# A nanobody against a DnaA C-terminal domain-containing protein

A leucine on one of the target's helices sits at the centre of this site, where all three CDR loops of the starting nanobody meet. The target is a chromosomal replication initiator DnaA C-terminal domain-containing protein from the Cyanobacteriota/Melainabacteria group. All structures and binding changes described here are computational predictions, not experimental observations.

Target sequence: MQYSGRWYDADPRVSLAVSCLEKASPLTQRRLARAIIKKAKAMDVNAKDHHIGFFRRWYDESRALSLAMEYFRVSPPLLQRAIAEYLIAKLVNK

Starting nanobody: QVQLVESGGGLVQAGGSLRLSCAASGNIFKVSEVGWYRQTPGSQRELVATIFIARGSNAGNTNYVDSVKGRFTISGDNAKNTVYLQMSSLKPEDTAVYYCNLVTVSISSGGIYDYWGQGTQVTVSS

Folding the sequences together gives this model.
Amino acid sequence: MQYSGRWYDADPRVSLAVSCLEKASPLTQRRLARAIIKKAKAMDVNAKDHHIGFFRRWYDESRALSLAMEYFRVSPPLLQRAIAEYLIAKLVNK
Amino acid sequence: QVQLVESGGGLVQAGGSLRLSCAASGNIFKVSEVGWYRQTPGSQRELVATIFIARGSNAGNTNYVDSVKGRFTISGDNAKNTVYLQMSSLKPEDTAVYYCNLVTVSISSGGIYDYWGQGTQVTVSS
Repeated sequence: MQYSGRWYDADPRVSLAVSCLEKASPLTQRRLARAIIKKAKAMDVNAKDHHIGFFRRWYDESRALSLAMEYFRVSPPLLQRAIAEYLIAKLVNK
Repeated sequence: QVQLVESGGGLVQAGGSLRLSCAASGNIFKVSEVGWYRQTPGSQRELVATIFIARGSNAGNTNYVDSVKGRFTISGDNAKNTVYLQMSSLKPEDTAVYYCNLVTVSISSGGIYDYWGQGTQVTVSS
């Protein structure tokens, strides 16, 4: 299987969560980035911290958000879905 | 429950165009995303395009897989509760079953639901 698009579009629920996050204010994005990292670390997910200063992805210009998205990406599918549902609740349901 | 009905598939020569439609039965949503996915036998479904729809008339942000950028356009018609995929400059590699997906947050329950259509075949002959 070749997936040349965004990694988070493989699961529609994850895709919706990321779309909501992209539309949020920078302050909200930073707060939720920290929450994503915390949730992933609590489930023993490990991700590389790479500070790549620009890039083609909408989240690459924020180091905190870029790291959070790396934790999100490498999380197992069930955890990705749980993180997605958390994000939707915070971004849509208050 | 929401039902999704895809239509507009068929046989077309390479270089041709088709427009797929995804009509949704009535719903009340806070926010939703509609995606077109495609699948060939023996492979996983792959994303083709998405459109993000938020309550309050925000125009939908769109996204495309690289292989279709510049050739395919996703759009919505709120009055008809329908999302379209306009496919142009079709290639044999675009041959697949195309599925519409809706992910949404219910206003009444706050729950998150996703729905899939039954699929529509697109066949691009060389």

Numbering is sequential along each chain and follows no antibody scheme. The central leucine is target Leu16. Every change is made in the binder, and each mutant is compared with the working design, the best one up to that point.

## The surface around target Leu16 and Pro12

The first mutant changes serine 32 to threonine in CDR1 and phenylalanine 52 to tryptophan in CDR2. Ser32 grazes target Leu16, while Phe52 lies across target Leu16, Ser19, Cys20 and Lys23. In the model, the pair appears to impair binding. The mutant has no reliable pose, so its contacts are unknown. The larger ring may fit poorly against the helix, but either change could be responsible.

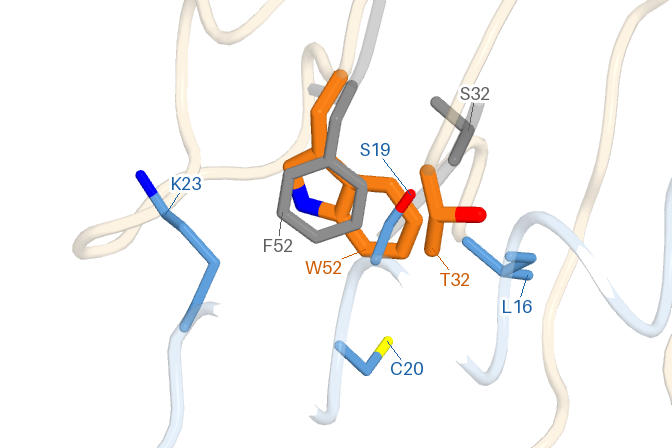
Phenylalanine 52 to tryptophan and serine 32 to threonine, overlaid on the earlier pose near target Leu16, Ser19, Cys20 and Lys23, with old side chains gray, new ones orange and target residues blue. Throughout, dashed lines are the polar contacts of just the one model drawn; the text goes by what most predictions agree on, which may be fewer bonds.

Binder Val103, in CDR3, rests on target Pro12 and Leu16. Here is what changing valine 103 to arginine does: it sharply lowers predicted affinity. No dependable pose emerges. A long, charged side chain probably suits this nonpolar spot badly, especially with target Arg13 nearby.

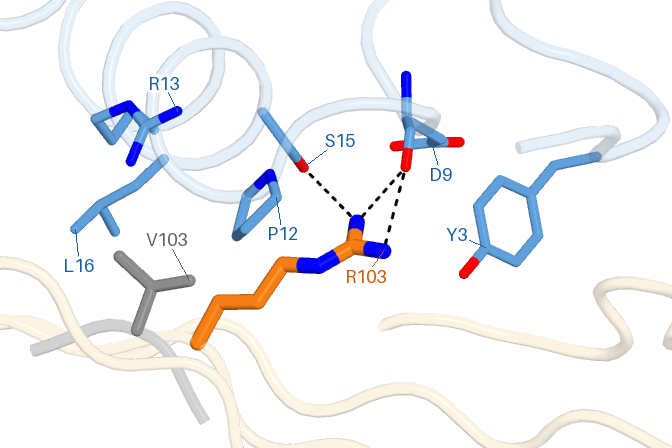
Valine 103 to arginine, with target Pro12, Arg13 and Leu16.

The next mutant changes valine 103 to serine and valine 105 to threonine, at contacts with target Pro12 and Leu16 and with target Val92, respectively. Where both changes are made, predicted affinity drops steeply. The binder cannot be placed with confidence. Each change puts a hydroxyl against a greasy surface, a plausible cost, though their shares cannot be separated.

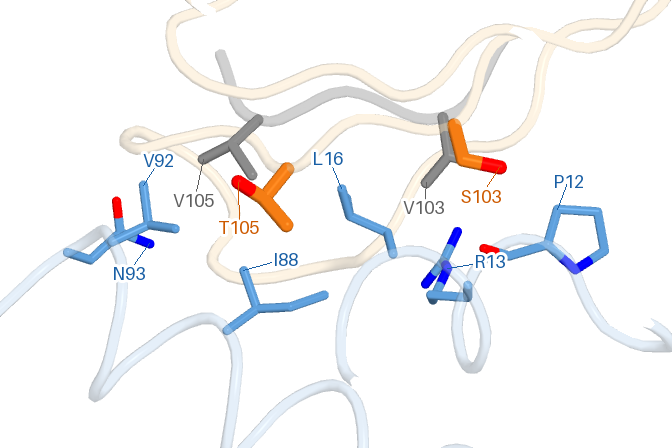
Valine 103 to serine and valine 105 to threonine, overlaid on the earlier pose near target Pro12, Leu16 and Val92.

## CDR3 and its neighbours, from target Arg6 to Val92

Valine 105 to aspartate is paired with isoleucine 112 to phenylalanine. Val105 touches target Val92, while Ile112 nestles against target Arg13, Glu85 and Ile88 and hydrogen-bonds to Arg13 through its backbone. Once these changes are introduced, the nanobody is predicted to be a much weaker binder. Its pose is uncertain. A charge against Val92, a rigid ring between the helices, or both could be the cause.

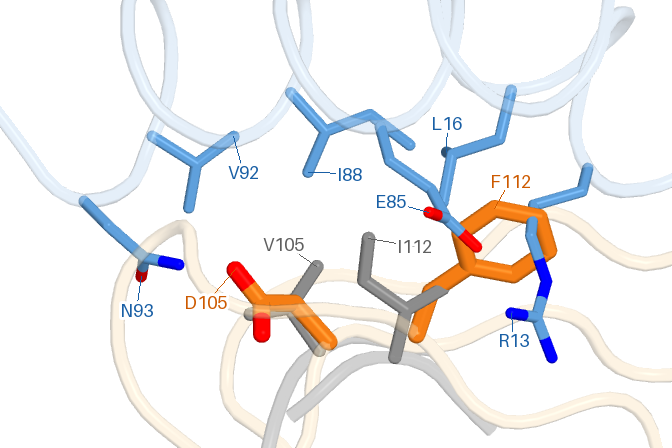
Valine 105 to aspartate and isoleucine 112 to phenylalanine, overlaid on the earlier pose near target Arg13, Glu85, Ile88 and Val92.

Another mutant combines lysine 30 to threonine with isoleucine 112 to tyrosine. Lys30 leans on target Val92, and Ile112 on target Arg13, Glu85 and Ile88. This combination appears to impair modelled binding severely, and no trustworthy pose results. A second loss with a ring at 112 suggests a poor fit, although neither ring is tested alone.

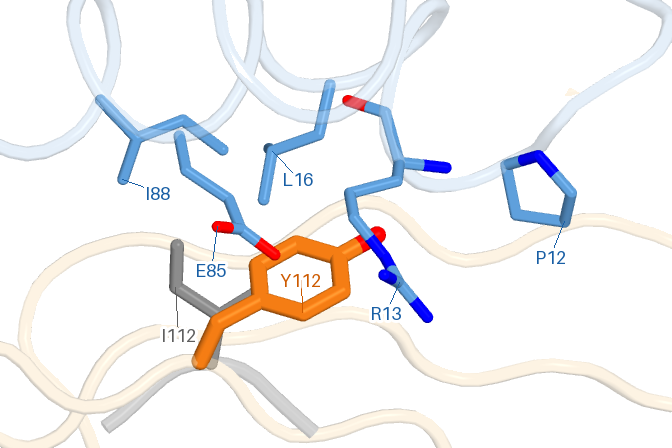
Isoleucine 112 to tyrosine, with target Arg13, Glu85 and Ile88.

Threonine 50 to serine comes with asparagine 101 to proline. Thr50 hydrogen-bonds to target Arg6, and Asn101 touches target Pro12. Together, the changes lower predicted affinity. The pose is unresolved. Serine keeps a hydroxyl, whereas proline removes a backbone hydrogen-bond donor and may distort the base of CDR3, making it the likelier but unproven cause.

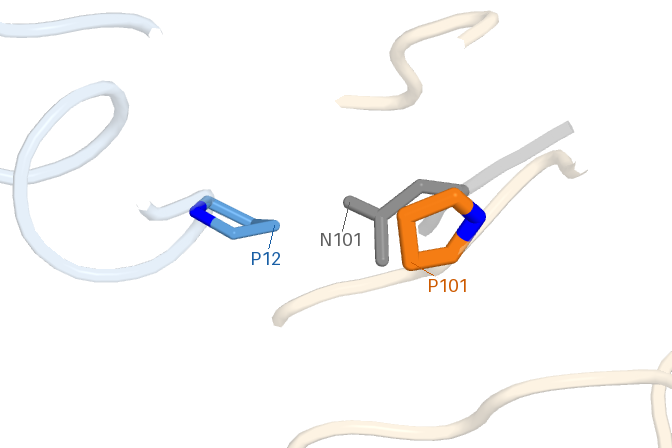
Asparagine 101 to proline, with target Pro12.

Valine 103 to threonine and isoleucine 112 to proline alter the contact with target Pro12 and Leu16 and the one with target Arg13, Glu85 and Ile88. Where this pair is made, computed affinity falls a long way. There is no credible pose to inspect. Threonine adds polarity to a nonpolar contact, and proline may bend the backbone that bonds to Arg13.

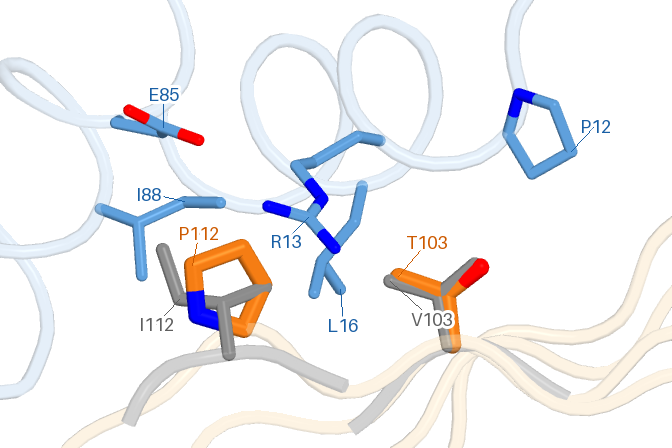
Valine 103 to threonine and isoleucine 112 to proline, overlaid on the earlier pose near target Pro12, Arg13, Leu16 and Ile88.

## The polar flanks and the edge of CDR3

Glutamate 33 to glutamine is tried with valine 105 to isoleucine. Glu33 hydrogen-bonds to target Ser15 and Ser19 and touches Ser15 and Leu16, but lies near the like charge of target Asp9. Val105 contacts target Val92. Once both changes are introduced, the nanobody is predicted to bind about as tightly as before.

Gln33 keeps both serine bonds without the repulsion, and Ile105 reaches target Leu16 and Ile88 as well as Val92. However, hydrogen bonds from binder Asn63 to target Asp9 and from binder Ile112 to target Arg13 disappear, perhaps cancelling any benefit. The starting sequence remains the working design.

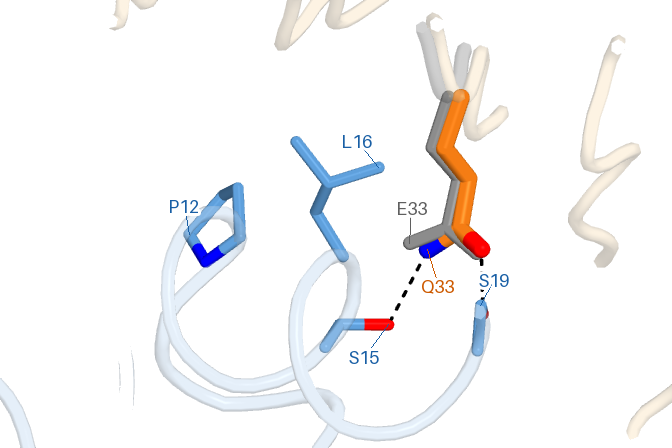
Glutamate 33 to glutamine, with target Ser15, Leu16 and Ser19.

Valine 103 to leucine accompanies tyrosine 113 to lysine. Val103 sits on target Pro12 and Leu16, and Tyr113 only brushes target Arg13. The pair appears to impair predicted binding heavily, leaving no reliable pose. Leucine is still nonpolar, so size or shape may matter at 103, but lysine could also be repelled by Arg13.

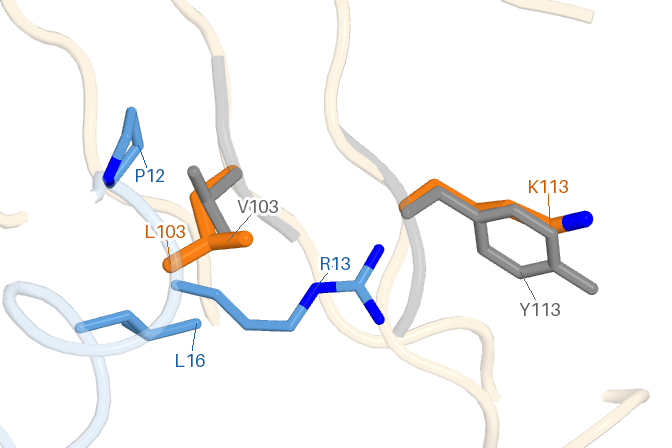
Valine 103 to leucine and tyrosine 113 to lysine, overlaid on the earlier pose near target Pro12, Arg13 and Leu16.

Binder Gly110 has no consistent contact with the target. Here is what changing glycine 110 to methionine does: it greatly lowers computed affinity. The pose becomes uncertain, and the contacts offer no explanation. The loop may lack room for a long side chain.

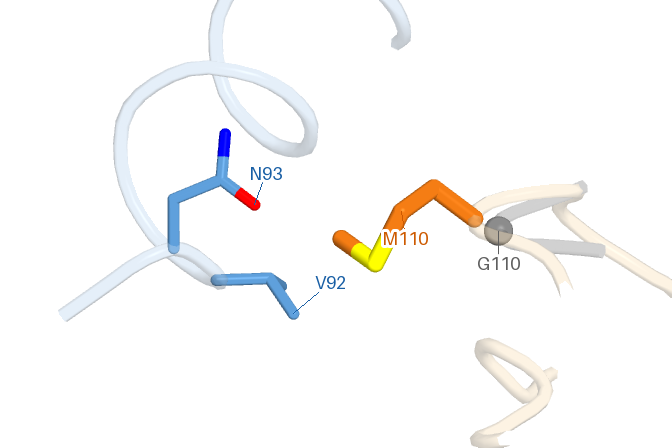
Glycine 110 to methionine, with target Val92 and Asn93.

## Target Asp9 and Arg13

Glutamate 33 to arginine is combined with aspartate 114 to glutamate. Glu33 bonds to target Ser15 and Ser19 near Asp9, and Asp114 barely reaches target Arg13. Where these changes are made, predicted affinity climbs.

Arg33 hydrogen-bonds to target Ser15 and the Asp9 backbone, and lies along Pro12, Ser15 and Leu16. Glu114, one carbon longer than aspartate, forms a salt bridge with target Arg13 and touches Pro12. Better charge matching probably outweighs the lost hydrogen bonds to target Ser19 and from binder Asn63 and Ile112. Neither change can be credited alone, and both enter the working design.

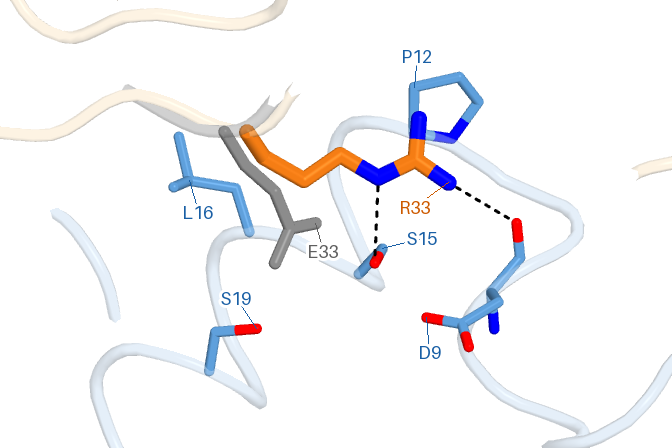
Glutamate 33 to arginine, with target Asp9, Pro12, Ser15 and Leu16.

Arginine 33 to aspartate replaces the side chain that now spans target Asp9, Pro12, Ser15 and Leu16. Once it is introduced, the nanobody is expected to be a far weaker binder. No confident placement is found. Aspartate restores negative charge near Asp9 and, unlike the original glutamate, may be too short to compensate by bonding to the serines.

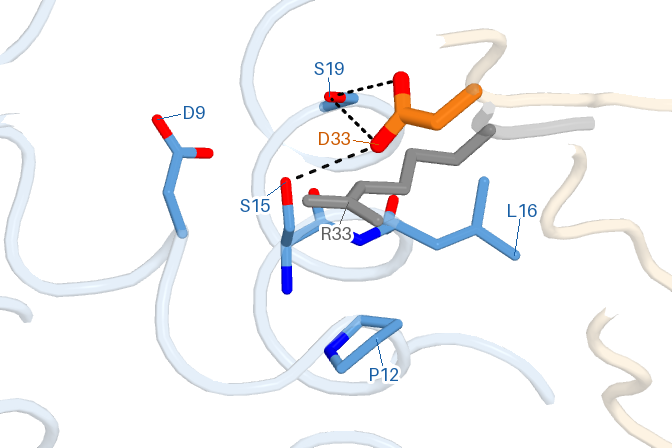
Arginine 33 to aspartate, with target Asp9, Ser15 and Ser19.

## The rim, from target Lys23 to Asn93

Alanine 54 to glutamine and tyrosine 113 to serine change two residues with no steady target contact in the working design. The pair appears to improve modelled binding. Gln54 just grazes target Lys23, and Ser113 makes no lasting contact. Elsewhere, binder Val31 gains a contact with target Cys20, and binder Tyr37 loses its bond to the target Asp9 backbone. These contacts do not clearly explain the gain, which may reflect how the loops settle. Both changes are kept.

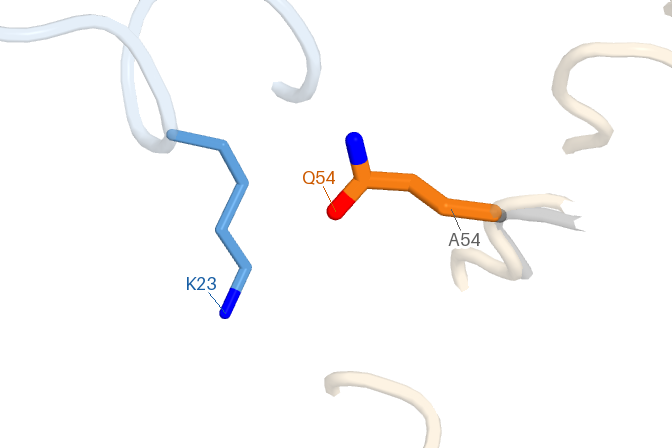
Alanine 54 to glutamine, with target Lys23.

Phenylalanine 52 to glutamine is paired with asparagine 101 to phenylalanine. Phe52 covers target Leu16, Ser19 and Cys20, and Asn101 touches target Pro12. Together, they lower predicted affinity substantially.

Gln52 retains only a hydrogen bond to Ser19, while Phe101 still touches Pro12. Binder Leu47 gains contacts with target Tyr3 and Ala10, but binder Lys30 loses target Val92 and Asn93, and Val31 loses Cys20. The nanobody seems to shift, possibly because the ring at 52 is gone or the one at 101 crowds it.

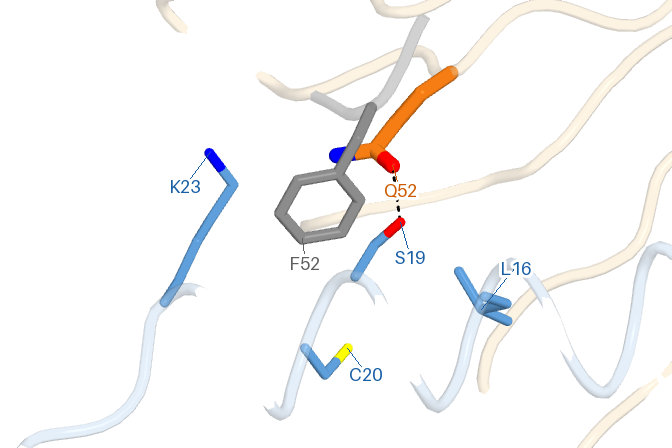
Phenylalanine 52 to glutamine, with target Leu16, Ser19 and Cys20.

In the working design, binder Gly110 now makes a backbone hydrogen bond to target Asn93. Where glycine 110 is changed to threonine, computed affinity rises. The bond persists, binder Ile112 adds contacts with target Leu16 and Ala84, and binder Val31 touches target Val92, though binder Val103 leaves target Arg13. Compact threonine may steady the loop without the bulk of methionine, which was tried in an earlier design. The change is carried forward.

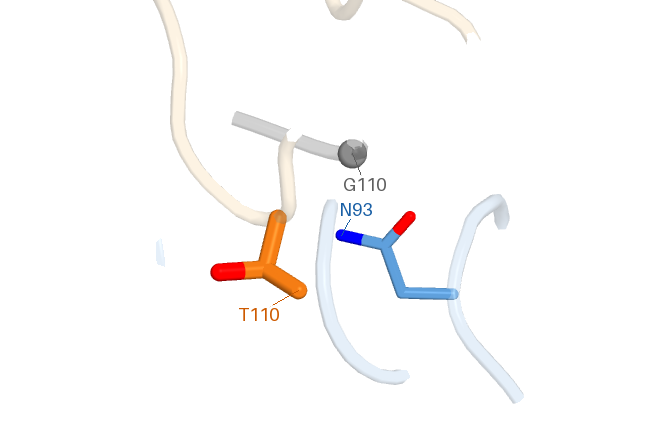
Glycine 110 to threonine, with target Asn93.

## The groove between the helices and the CDR2 contact

Glutamine 54 to phenylalanine comes with isoleucine 112 to glutamine. Gln54 skims target Lys23, while Ile112 fills the space among target Arg13, Leu16, Ala84, Glu85 and Ile88. Once both changes are introduced, the nanobody becomes a much weaker binder in the model.

Phe54 finds no steady partner, and binder Asn61 loses its hydrogen bond to target Lys23. Gln112 adds a bond to the Arg13 backbone but no longer touches Ala84 or Glu85. A polar amide probably fills this groove less well than isoleucine, although Phe54 may share the cost.

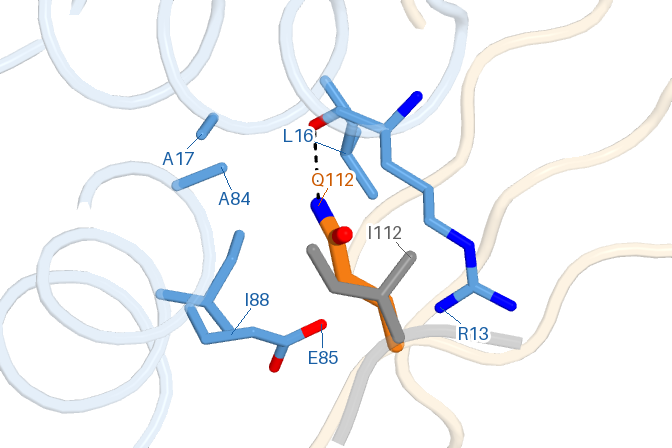
Isoleucine 112 to glutamine, with target Arg13, Leu16, Ala84, Glu85 and Ile88.

Phenylalanine 52 to threonine is combined with threonine 104 to aspartate. Phe52 lies on target Leu16, Ser19 and Cys20, and Thr104 scarcely touches Leu16. The pair appears to impair predicted binding badly, and no dependable pose is found. Losing the ring, placing a charge near Leu16, or both could account for this.

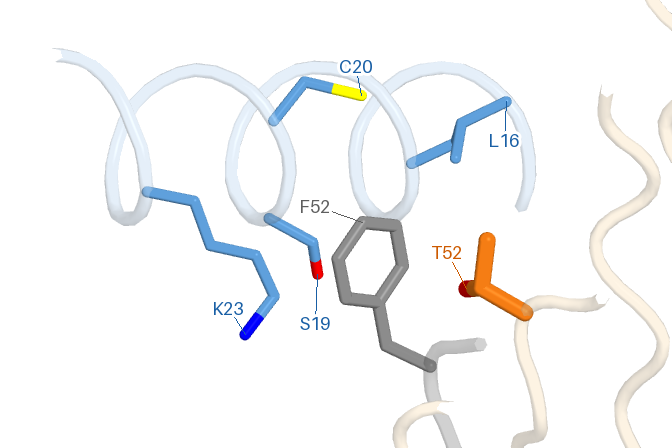
Phenylalanine 52 to threonine, with target Leu16, Ser19 and Cys20.

## The assembled interface

The best design carries glutamate 33 to arginine, alanine 54 to glutamine, glycine 110 to threonine, tyrosine 113 to serine and aspartate 114 to glutamate. It is predicted to bind far better than the starting nanobody, with a confidently modelled interface. Here binder Arg33 forms a salt bridge with target Asp9, though it also approaches the like charge of target Arg6.

Best design: QVQLVESGGGLVQAGGSLRLSCAASGNIFKVSRVGWYRQTPGSQRELVATIFIQRGSNAGNTNYVDSVKGRFTISGDNAKNTVYLQMSSLKPEDTAVYYCNLVTVSISSTGISEYWGQGTQVTVSS

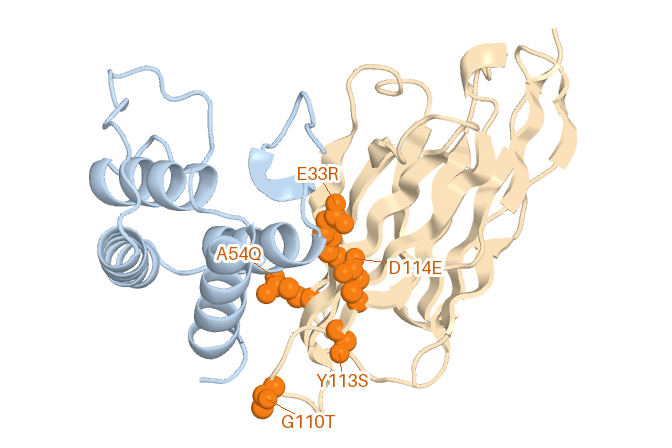
The whole final complex, with the target pale blue, the binder pale orange and side chains that differ from the start as orange spheres.

## What the target wants

The predictions favor a close-fitting nonpolar core around target Leu16. Binder Val103 covers target Pro12 and Leu16, Phe52 lies over Leu16, Ser19 and Cys20, and Ile112 fills the groove toward Ala84 and Ile88. Binder Val31 and Val105 extend this surface to target Val92, and isoleucine seems tolerable at 105.

Around that core, the predictions favor long side chains of complementary charge, with binder Arg33 facing target Asp9 and binder Glu114 facing target Arg13. They also favor compact threonine at 110 and, as a pair, glutamine at 54 with serine at 113.

The clearest changes to avoid, each tested alone, are arginine at binder position 103, aspartate at 33 and methionine at 110. Paired changes give less certain warnings against polar groups in the core, larger side chains at 52, 103 or 112, and proline at 101 or 112.